# Side-chain changes in a minibinder for beta-N-acetylhexosaminidase

The starting design is a 67-residue minibinder whose three helices lie against a largely helical surface of a Streptomycetaceae beta-N-acetylhexosaminidase.

Starting design: MKELYRALSPEKREEFMANIEEIHDELMAEIRRELGDDDSDEGRRRRNEAMLRRFPERLEELLRRLL

Target, possibly one domain of the enzyme: MYAPHRVAALVDACLLPVGRTRRPPEWLRRGLERAGAVTIGVPAALSGPAVTELLRDEFGDGAVVISEPLDTDEVVEGWGVPGAAVLAWLSGVDLLQLGPGCGTGVREAIRTAATRAVADGDLPLSRLEEAAARVARLRREVSAGSFRGRA

Here is the predicted structure of the unmutated complex.
């Protein structure tokens, strides 16, 4: 059983808009420095779970896997960003960076695509729940300031 | 596949990760030669399905070469 507003909330927790500078927010920067998060390139992020499974083996099951920004020409002009987002979550990515090339309205389009994919059985709700939980845990750990410098 | 990756030295793991995009691009070029390059929704679905099936196999081949 699922509810559309729950899917939308989970999606929102897993999206990170980035500006022209493409600089991550401080909490994410600290997560990357401490190996609590790791980036994955867009081709591999859309190509099934093989690479994300290896990354979690290397960095730990709790590590946040973060896509590079989804505003490449191949994504925007070919796949479409909403479809790419669903495929990235299916591939094991947790947090999706949204570059300025994704366009306005992209968050709502992603919510709609994810809601439909969950309703159709194409995207397990548990995948979004896992992703959102990893992101939330990283944000809490970094914001507490009590684990600076730990591996 | 995880077993093969764990057997690699740190230098070989780095080499593997550095080559993932090239492996993907080479495989997509093969898939486009085999299935066509049309940009319809169905054409993209067929190529993506082939990629999802074949990409793990190609990554495993790379891992074996790096051992």
């Amino acid at each position: 059983m699922y509810a559309p507003h729950r899917v939308a909330a989970l999606v929102d927790a897993c999206l990170l808009p980035v500006g022209r500078t493409r600089r991550p927010p401080e909490w994410l920067r600290r997560g990357l420095e401490r190996a609590g998060a790791v980036t994955i390139g867009v081709p591999a992020a859309l190509s099934g779970p093989a690479v994300t499974e290896l990354l979690r083996d290397e960095f730990g099951d709790g590590a946040v896997v973060i896509s590079e920004p989804l505003d490449t020409d191949e994504v925007v002009e070919g796949w479409g960003v909403p479809g790419a987002a669903v495929l990235a979550w299916l591939s094991g990515v947790d947090l999706l960076q949204l570059g300025p090339g994704c366009g306005t309205g992209v968050r709502e389009a992603i919510r709609t695509a994810a809601t439909r994919a969950v309703a159709d059985g194409d995207l397990p709700l548990s995948r979004l729940e896992e992703a959102a939980a990893r992101v939330a845990r990283l944000r809490r750990e970094v914001s507490a300031g009590s684990f600076r410098g730990r591996a | 596949m995880k077993e093969l990756y764990r057997a690699l030295s740190p230098e070989k793991r780095e080499e593997f990760m550095a080559n993932i995009e090239e492996i993907h691009d080479e495989l997509m070029a093969e898939i486009r030669r085999e299935l066509g390059d049309d940009d319809s929704d169905e054409g993209r679905r067929r190529r993506n399905e082939a990629m999802l099936r074949r990409f793990p196999e190609r990554l495993e081949e790379l891992l074996r070469r790096l051992l």

All structures and binding effects here are computed, and only experiments could confirm them.

The binder's M1, Y5 and F16 gather around target L54, while its R6 and R13 form salt bridges with target D57 and E58, respectively. Farther along helix 2, binder E21 and H24 meet target P43, and helix 3 runs past target W79 and S47. Below, residues belong to the binder unless marked as the target's. Each variant is compared with the baseline, the best design so far.

## Around target L54 and A50

Is the F16->W variant predicted to bind more strongly than the starting design?

Prediction: No, more weakly. F16 rests against target L54, whereas the tryptophan variant cannot be placed reliably. The larger ring may not fit the space that phenylalanine fills.

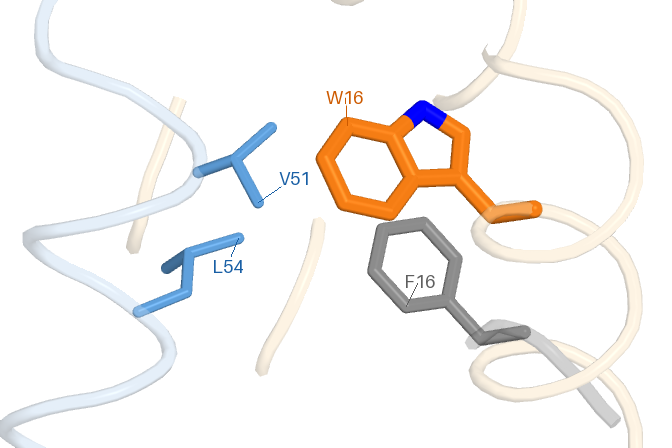
F16->W beside target V51 and L54, with the old side chain gray, the new one orange and target residues blue. The close-ups each come from a single predicted structure, whose polar contacts are dashed; the text follows the consensus of the predictions, so the two can differ.

Suppose P56->V were present. Would the design be expected to bind more poorly?

Prediction: No, about as well as before. P56, in helix 3, has no consistent target contact, and the variant's placement is uncertain, so the contacts explain little. Proline stays.

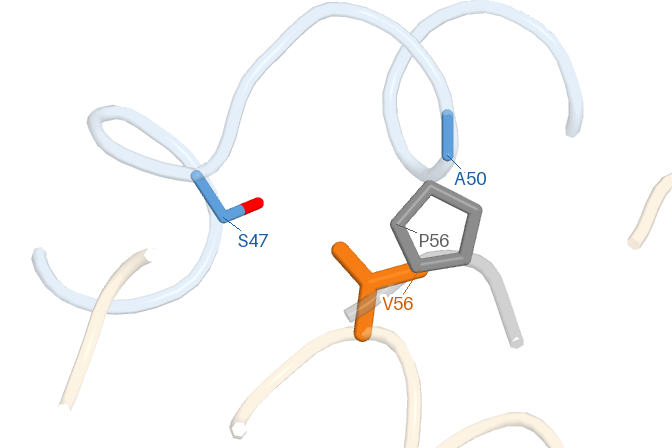
P56->V near target S47 and A50.

Is R13->Y/F55->M/L59->E a help, a hindrance or neither for modelled binding?

Prediction: A hindrance. In the baseline, R13 pairs with target E58, F55 lies on target S47, and L59 grazes target A50 and V51. The variant has no dependable pose. Removing a salt bridge or bringing a charge near nonpolar surface could each be costly.

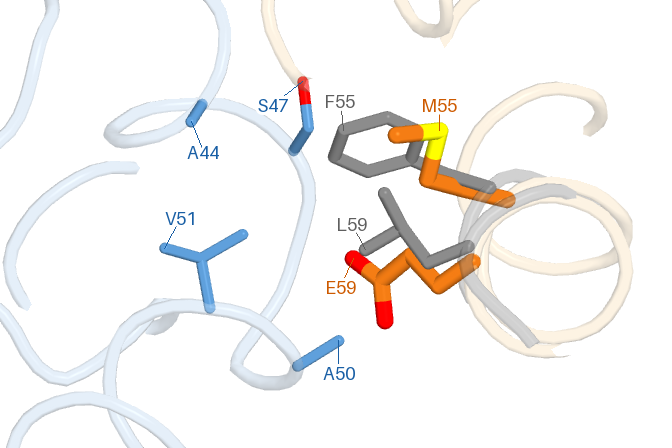
F55->M/L59->E laid onto the baseline's pose, with target A44, S47, A50 and V51.

## Helix 2 beside target P43

Only variants that improve predicted binding are kept. Does E21->Y/H24->N/L52->S qualify?

Prediction: It doesn't; binding goes down. E21 and H24 originally touch target P43, H24 also hydrogen-bonds to target S47, and L52 leans on that serine. No clear arrangement emerges for the variant. The smaller residues at 24 and 52 may cover this patch less well.

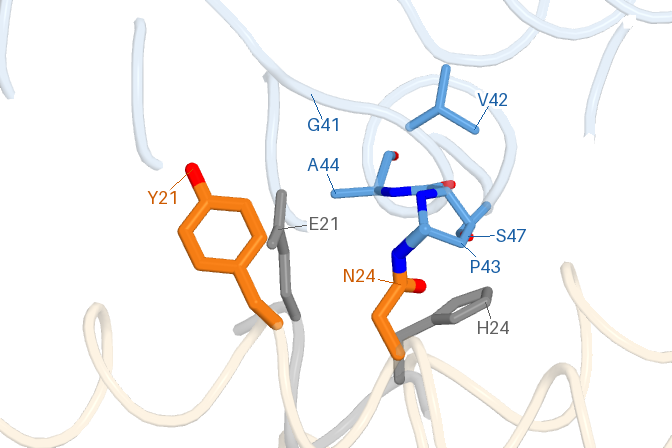
E21->Y/H24->N with target V42, P43, A44 and S47.

Is H24->Y/M28->F/R33->K a stronger binder than the baseline in the model?

Prediction: No, a weaker one. Of the original residues, only H24 steadily engages the target, at P43 and S47. Tyrosine may be too bulky there, but an uncertain pose and two accompanying changes leave the cause open. The starting design remains the baseline.

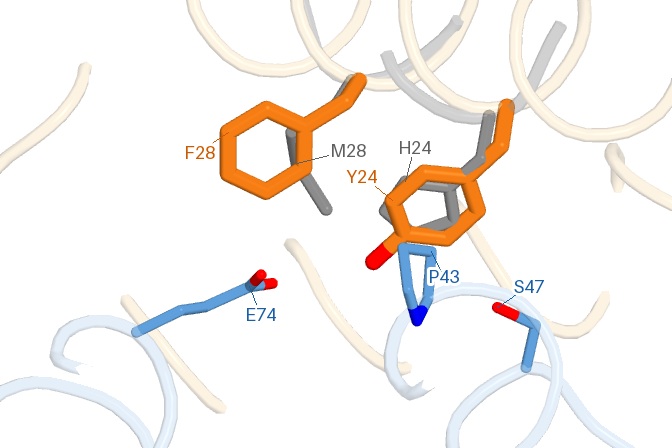
H24->Y/M28->F with target P43, S47 and E74.

## Helix 3 and its surroundings

Suppose L52->F were present. Would predicted binding suffer?

Prediction: No, it becomes far better. Leucine reaches only target S47. Phenylalanine keeps that contact and adds target G48, L87 and L90. Its broad ring plausibly lies against the loop while burying the two leucines' nonpolar surface. This variant becomes the baseline.

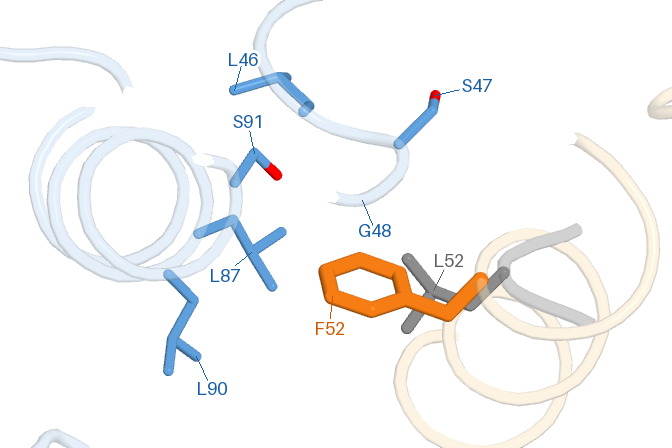
L52->F among target S47, G48, L87 and L90.

What is the computed verdict on N48->V: help, hindrance or neither?

Prediction: A help. In this baseline N48 touches target L87, while valine touches both target L87 and W79, hydrophobic neighbors that probably suit it better than a polar amide. Elsewhere, M17 gains target V51 and I20 gains target A44, although H24 loses its hydrogen bond to target S47 and R44 leaves target G78 and W79. The change is carried forward.

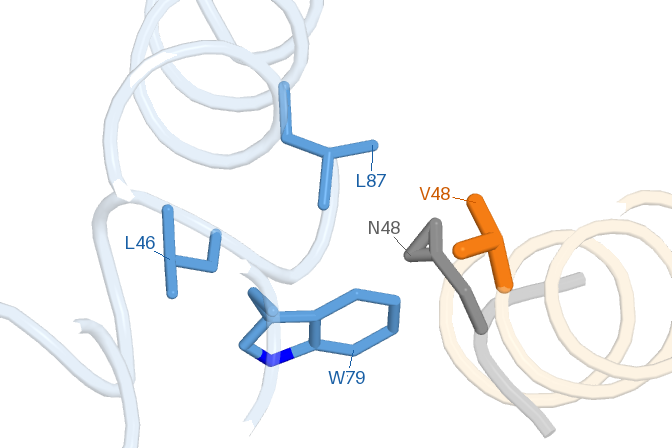
N48->V with target L46, W79 and L87.

The budget covers only predicted improvements. Does K2->R/R32->K/M51->W qualify?

Prediction: It doesn't; binding drops sharply. K2 lies along target E53 and D57, M51 meets target S47, and R32 has no regular partner on the target. The variant finds no trustworthy placement. Tryptophan crowding the target loop is one possible cause, though that change is not isolated.

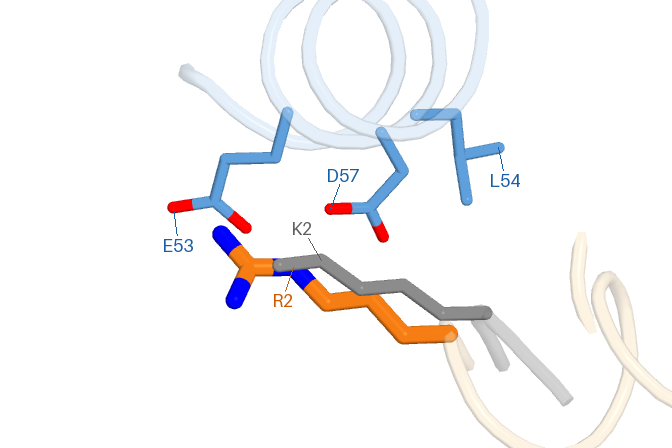
K2->R beside target E53, L54 and D57.

Is the F52->T variant expected to bind more strongly than the baseline?

Prediction: No, far more weakly. Here F52 sits against target S47 and G48, and with threonine the binder's position is unresolved. A short, polar side chain probably cannot cover the same surface as the ring.

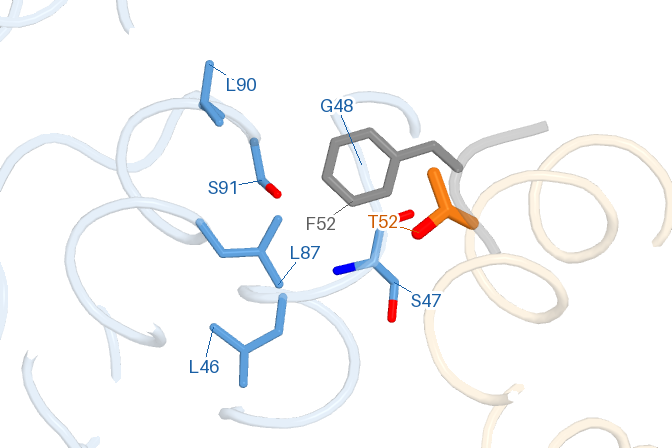
F52->T among target S47, G48, L87 and L90.

## Helices 1 and 2, from target E58 to P43

Suppose R13->K/I20->L were present. Would this be a poorer binder in the model?

Prediction: No, a better one. Lysine preserves the salt bridge to target E58, and leucine touches target A44 and V51 just as isoleucine does. These unchanged partners do not explain the gain or show which change supplies it. Both enter the baseline.

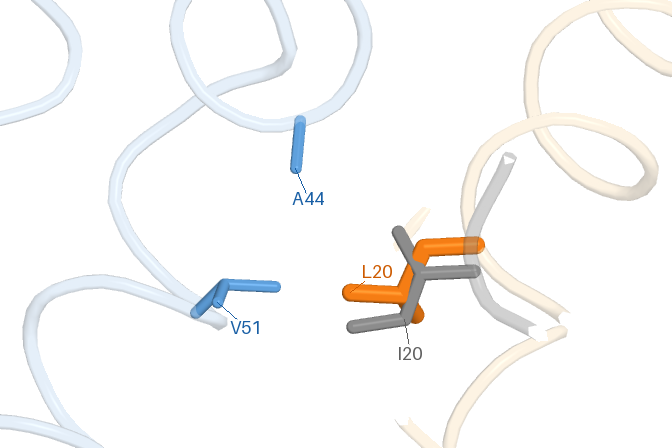
I20->L beside target A44 and V51.

Does Y5->W/E21->R/E49->A help predicted binding, hinder it or do neither?

Prediction: It helps. W5 retains tyrosine's contact with target L54 and hydrogen bond to target E58, and now also packs against that glutamate. R21 keeps target P43 while adding a hydrogen bond to the backbone of target V42 and a salt bridge to target E74. Position 49 has no steady contact either way.

Meanwhile, K13 settles against target E58 and H24 against target W79, as K2 loses target E53 and L54 and V48 loses target W79. Reversing the charge near target E74 plausibly contributes, but the changes share the credit, and all three are kept.

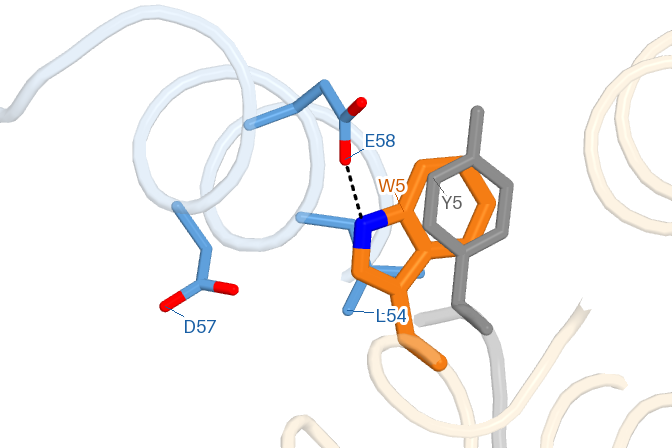
Y5->W with target L54, D57 and E58.

## The target L87 patch and the interface edges

Does V48->F/F52->L qualify as a predicted improvement?

Prediction: It doesn't; binding goes down. V48 touches only target L87, and F48 adds target S47 and L90. However, F52 spans target S47, G48, L87 and L90, of which L52 keeps only the glycine. R21 also loses its backbone hydrogen bond. The ring appears more useful at 52 than at 48.

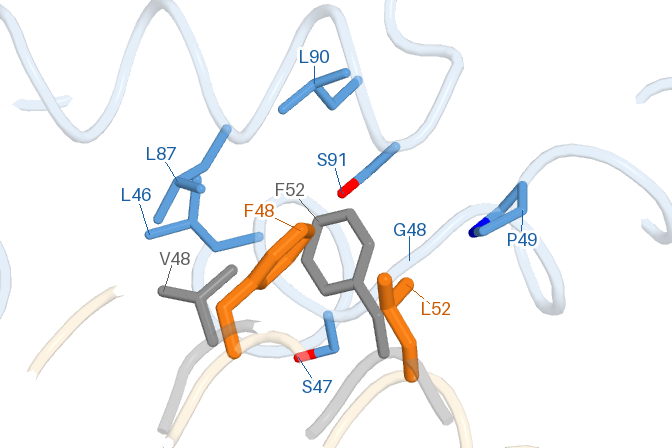
V48->F/F52->L among target S47, G48, L87 and L90.

Is R6->S/H24->F/F52->Q computed to be a stronger binder than the baseline?

Prediction: No, a much weaker one. It replaces R6, which pairs with target D57, H24, which touches target P43 and W79, and the ring bridging the target's loop and leucines. No reliable pose results. Polar glutamine probably suits position 52 poorly, although the other changes may also cost something.

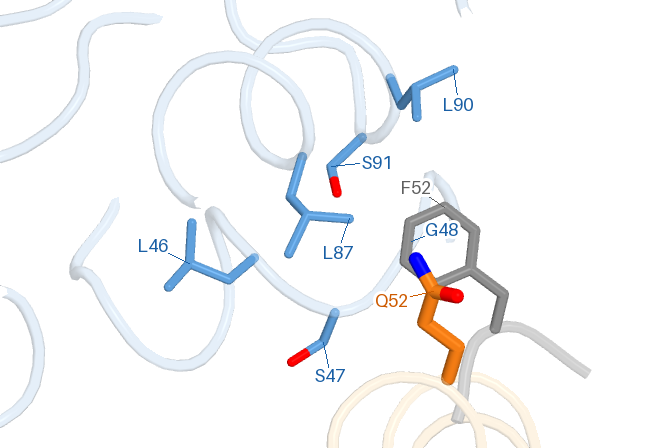
F52->Q with target S47, G48, L87 and L90.

Suppose K2->R/V48->R were present. Would modelled binding be poorer?

Prediction: Yes, far poorer. R2 keeps lysine's contact with target D57 and adds a salt bridge to it. R48, like valine, touches target L87, but a charge beside that leucine is probably unfavorable. R21 also loses its hydrogen bond to target V42, and H24 parts from target W79.

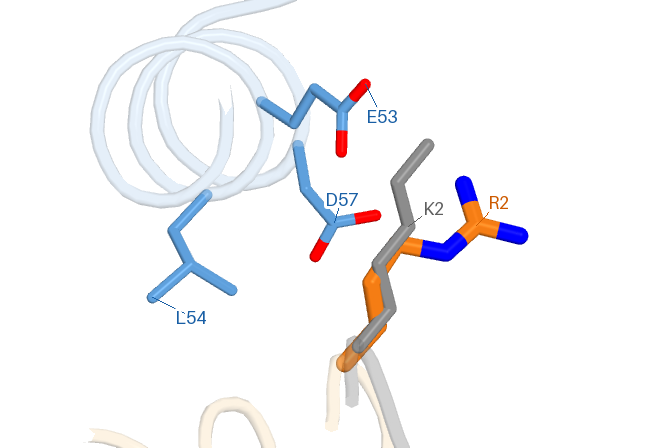
K2->R near target E53, L54 and D57.

Is F52->Y a help, a hindrance or neither for expected binding?

Prediction: A large hindrance. Tyrosine keeps target G48 and L90 but gives up target S47 and L87, and H24 loses target W79. The only addition is a hydroxyl, which suggests that the site lacks either room or a hydrogen-bonding partner for it.

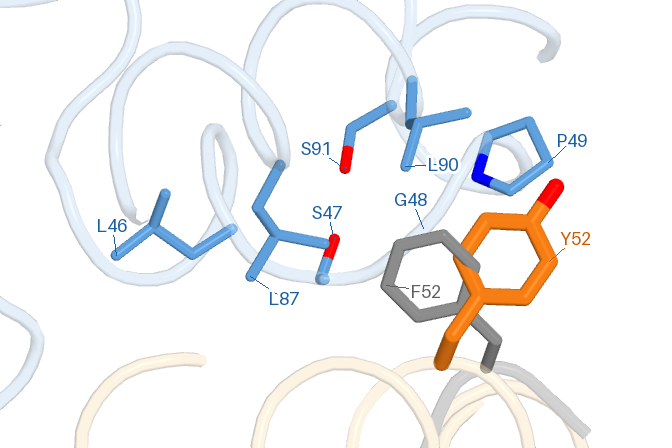
F52->Y among target S47, G48, L87 and L90.

## The flanks at target P43 and L54

With room only for predicted gains, does M1->S/H24->S qualify?

Prediction: It doesn't; binding falls steeply. M1 covers target A50 and L54, whereas S1 only brushes the leucine. S24 retains target P43 but loses histidine's contact with target W79, which M28 and V48 now touch. R21 also loses its salt bridge, and M17 leaves target V51. Serine may be too small at either position, or at both.

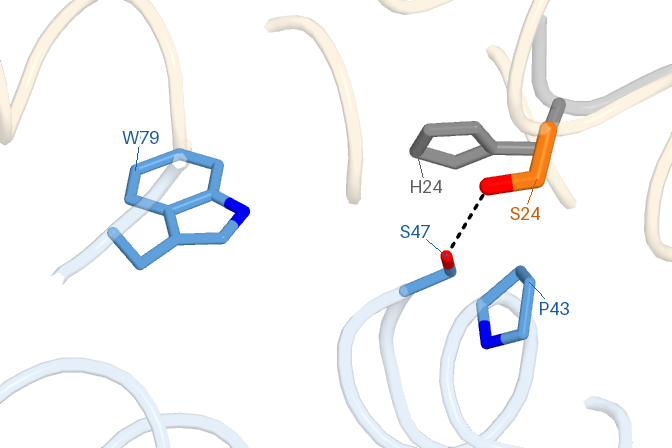
H24->S with target P43, S47 and W79.

Is the R21->Q variant predicted to bind more strongly than the baseline?

Prediction: No, more weakly. Glutamine still rests on target P43 but makes neither the salt bridge to target E74 nor the hydrogen bond to the backbone of target V42. This single change supports the inference that arginine's charge and reach matter here.

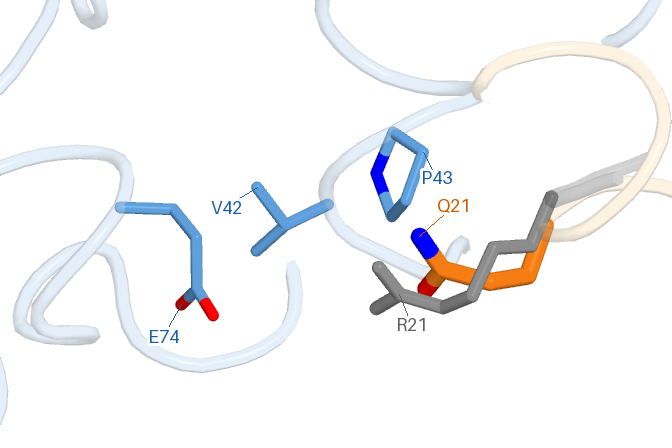
R21->Q with target V42, P43 and E74.

## Helices 2 and 3 around the target S47 loop

Suppose F52->L were present alone. Would computed binding be poorer?

Prediction: Yes, much poorer. Leucine keeps target L87 but loses target S47, G48 and L90. The binder shifts, and M51 leaves target S47 as well. The milder decline with V48->F/F52->L suggests that a ring at 48 partly makes up for the missing one at 52.

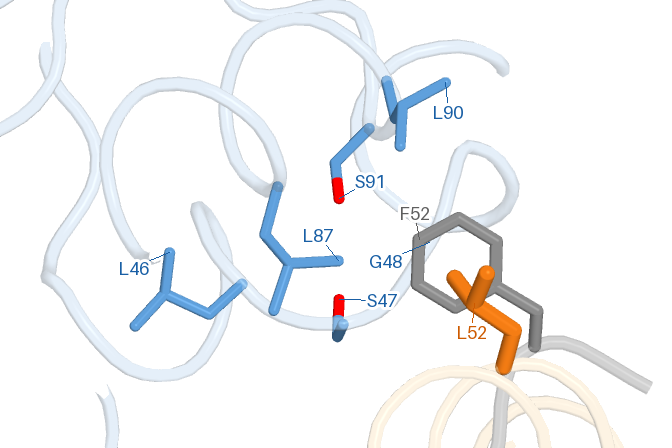
F52->L among target S47, G48, L87 and L90.

What is the modelled verdict on K13->R/L20->I/V48->R: help, hindrance or neither?

Prediction: A severe hindrance. R13 keeps the salt bridge to target E58 without lysine's packing, I20 still meets target A44 and V51, and R48 still meets target L87. W5 loses its hydrogen bond to target E58, and H24 loses target W79. Undoing a favorable pair of changes and putting a charge at 48 may both contribute. The baseline stands.

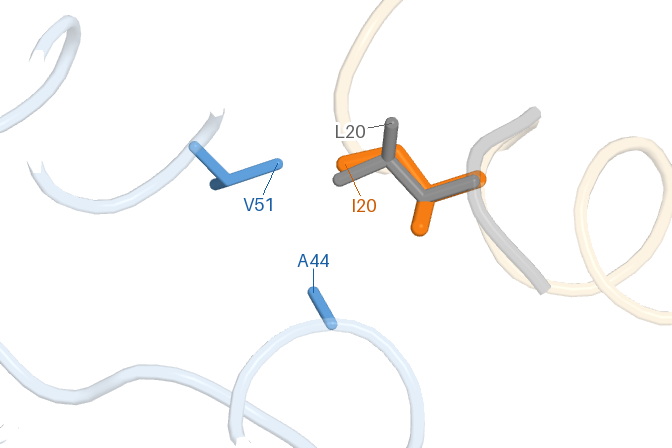
L20->I beside target A44 and V51.

## The whole interface

The best design overall carries Y5->W/R13->K/I20->L/E21->R/N48->V/E49->A/L52->F and is predicted to bind far better than the start, with a confidently modelled interface.

Its sequence: MKELWRALSPEKKEEFMANLREIHDELMAEIRRELGDDDSDEGRRRRVAAMFRRFPERLEELLRRLL

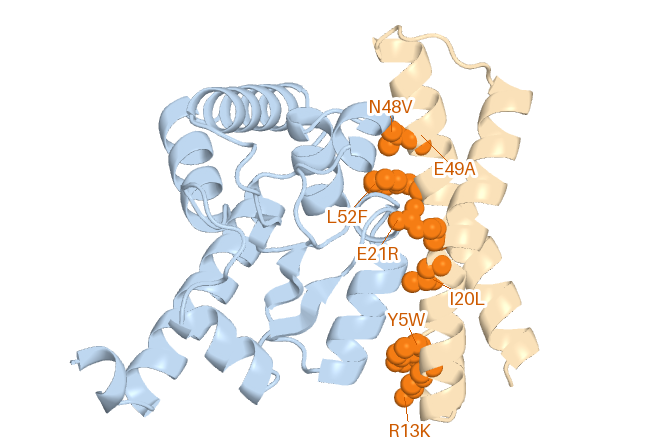
The final complex, with the target pale blue, the binder pale orange and side chains that differ from the start as orange spheres.

The predictions most clearly favor phenylalanine at binder position 52, spanning target S47, G48, L87 and L90. Beside it they favor a compact, nonpolar valine at 48 against target L87. At 21 they prefer arginine, which reaches both target E74 and the backbone of target V42, and at 16 they prefer phenylalanine to tryptophan.

Other preferences rest on grouped changes and are less certain: M1 and W5 over target L54, positive side chains at 6 and 13 facing target D57 and E58, leucine at 20 against target A44 and V51, and histidine at 24 between target P43 and W79.

The predictions argue against smaller or more polar side chains at 52, even tyrosine, and against glutamine at 21. Arginine at 48 and replacements of H24 also look best avoided, although neither is tested alone.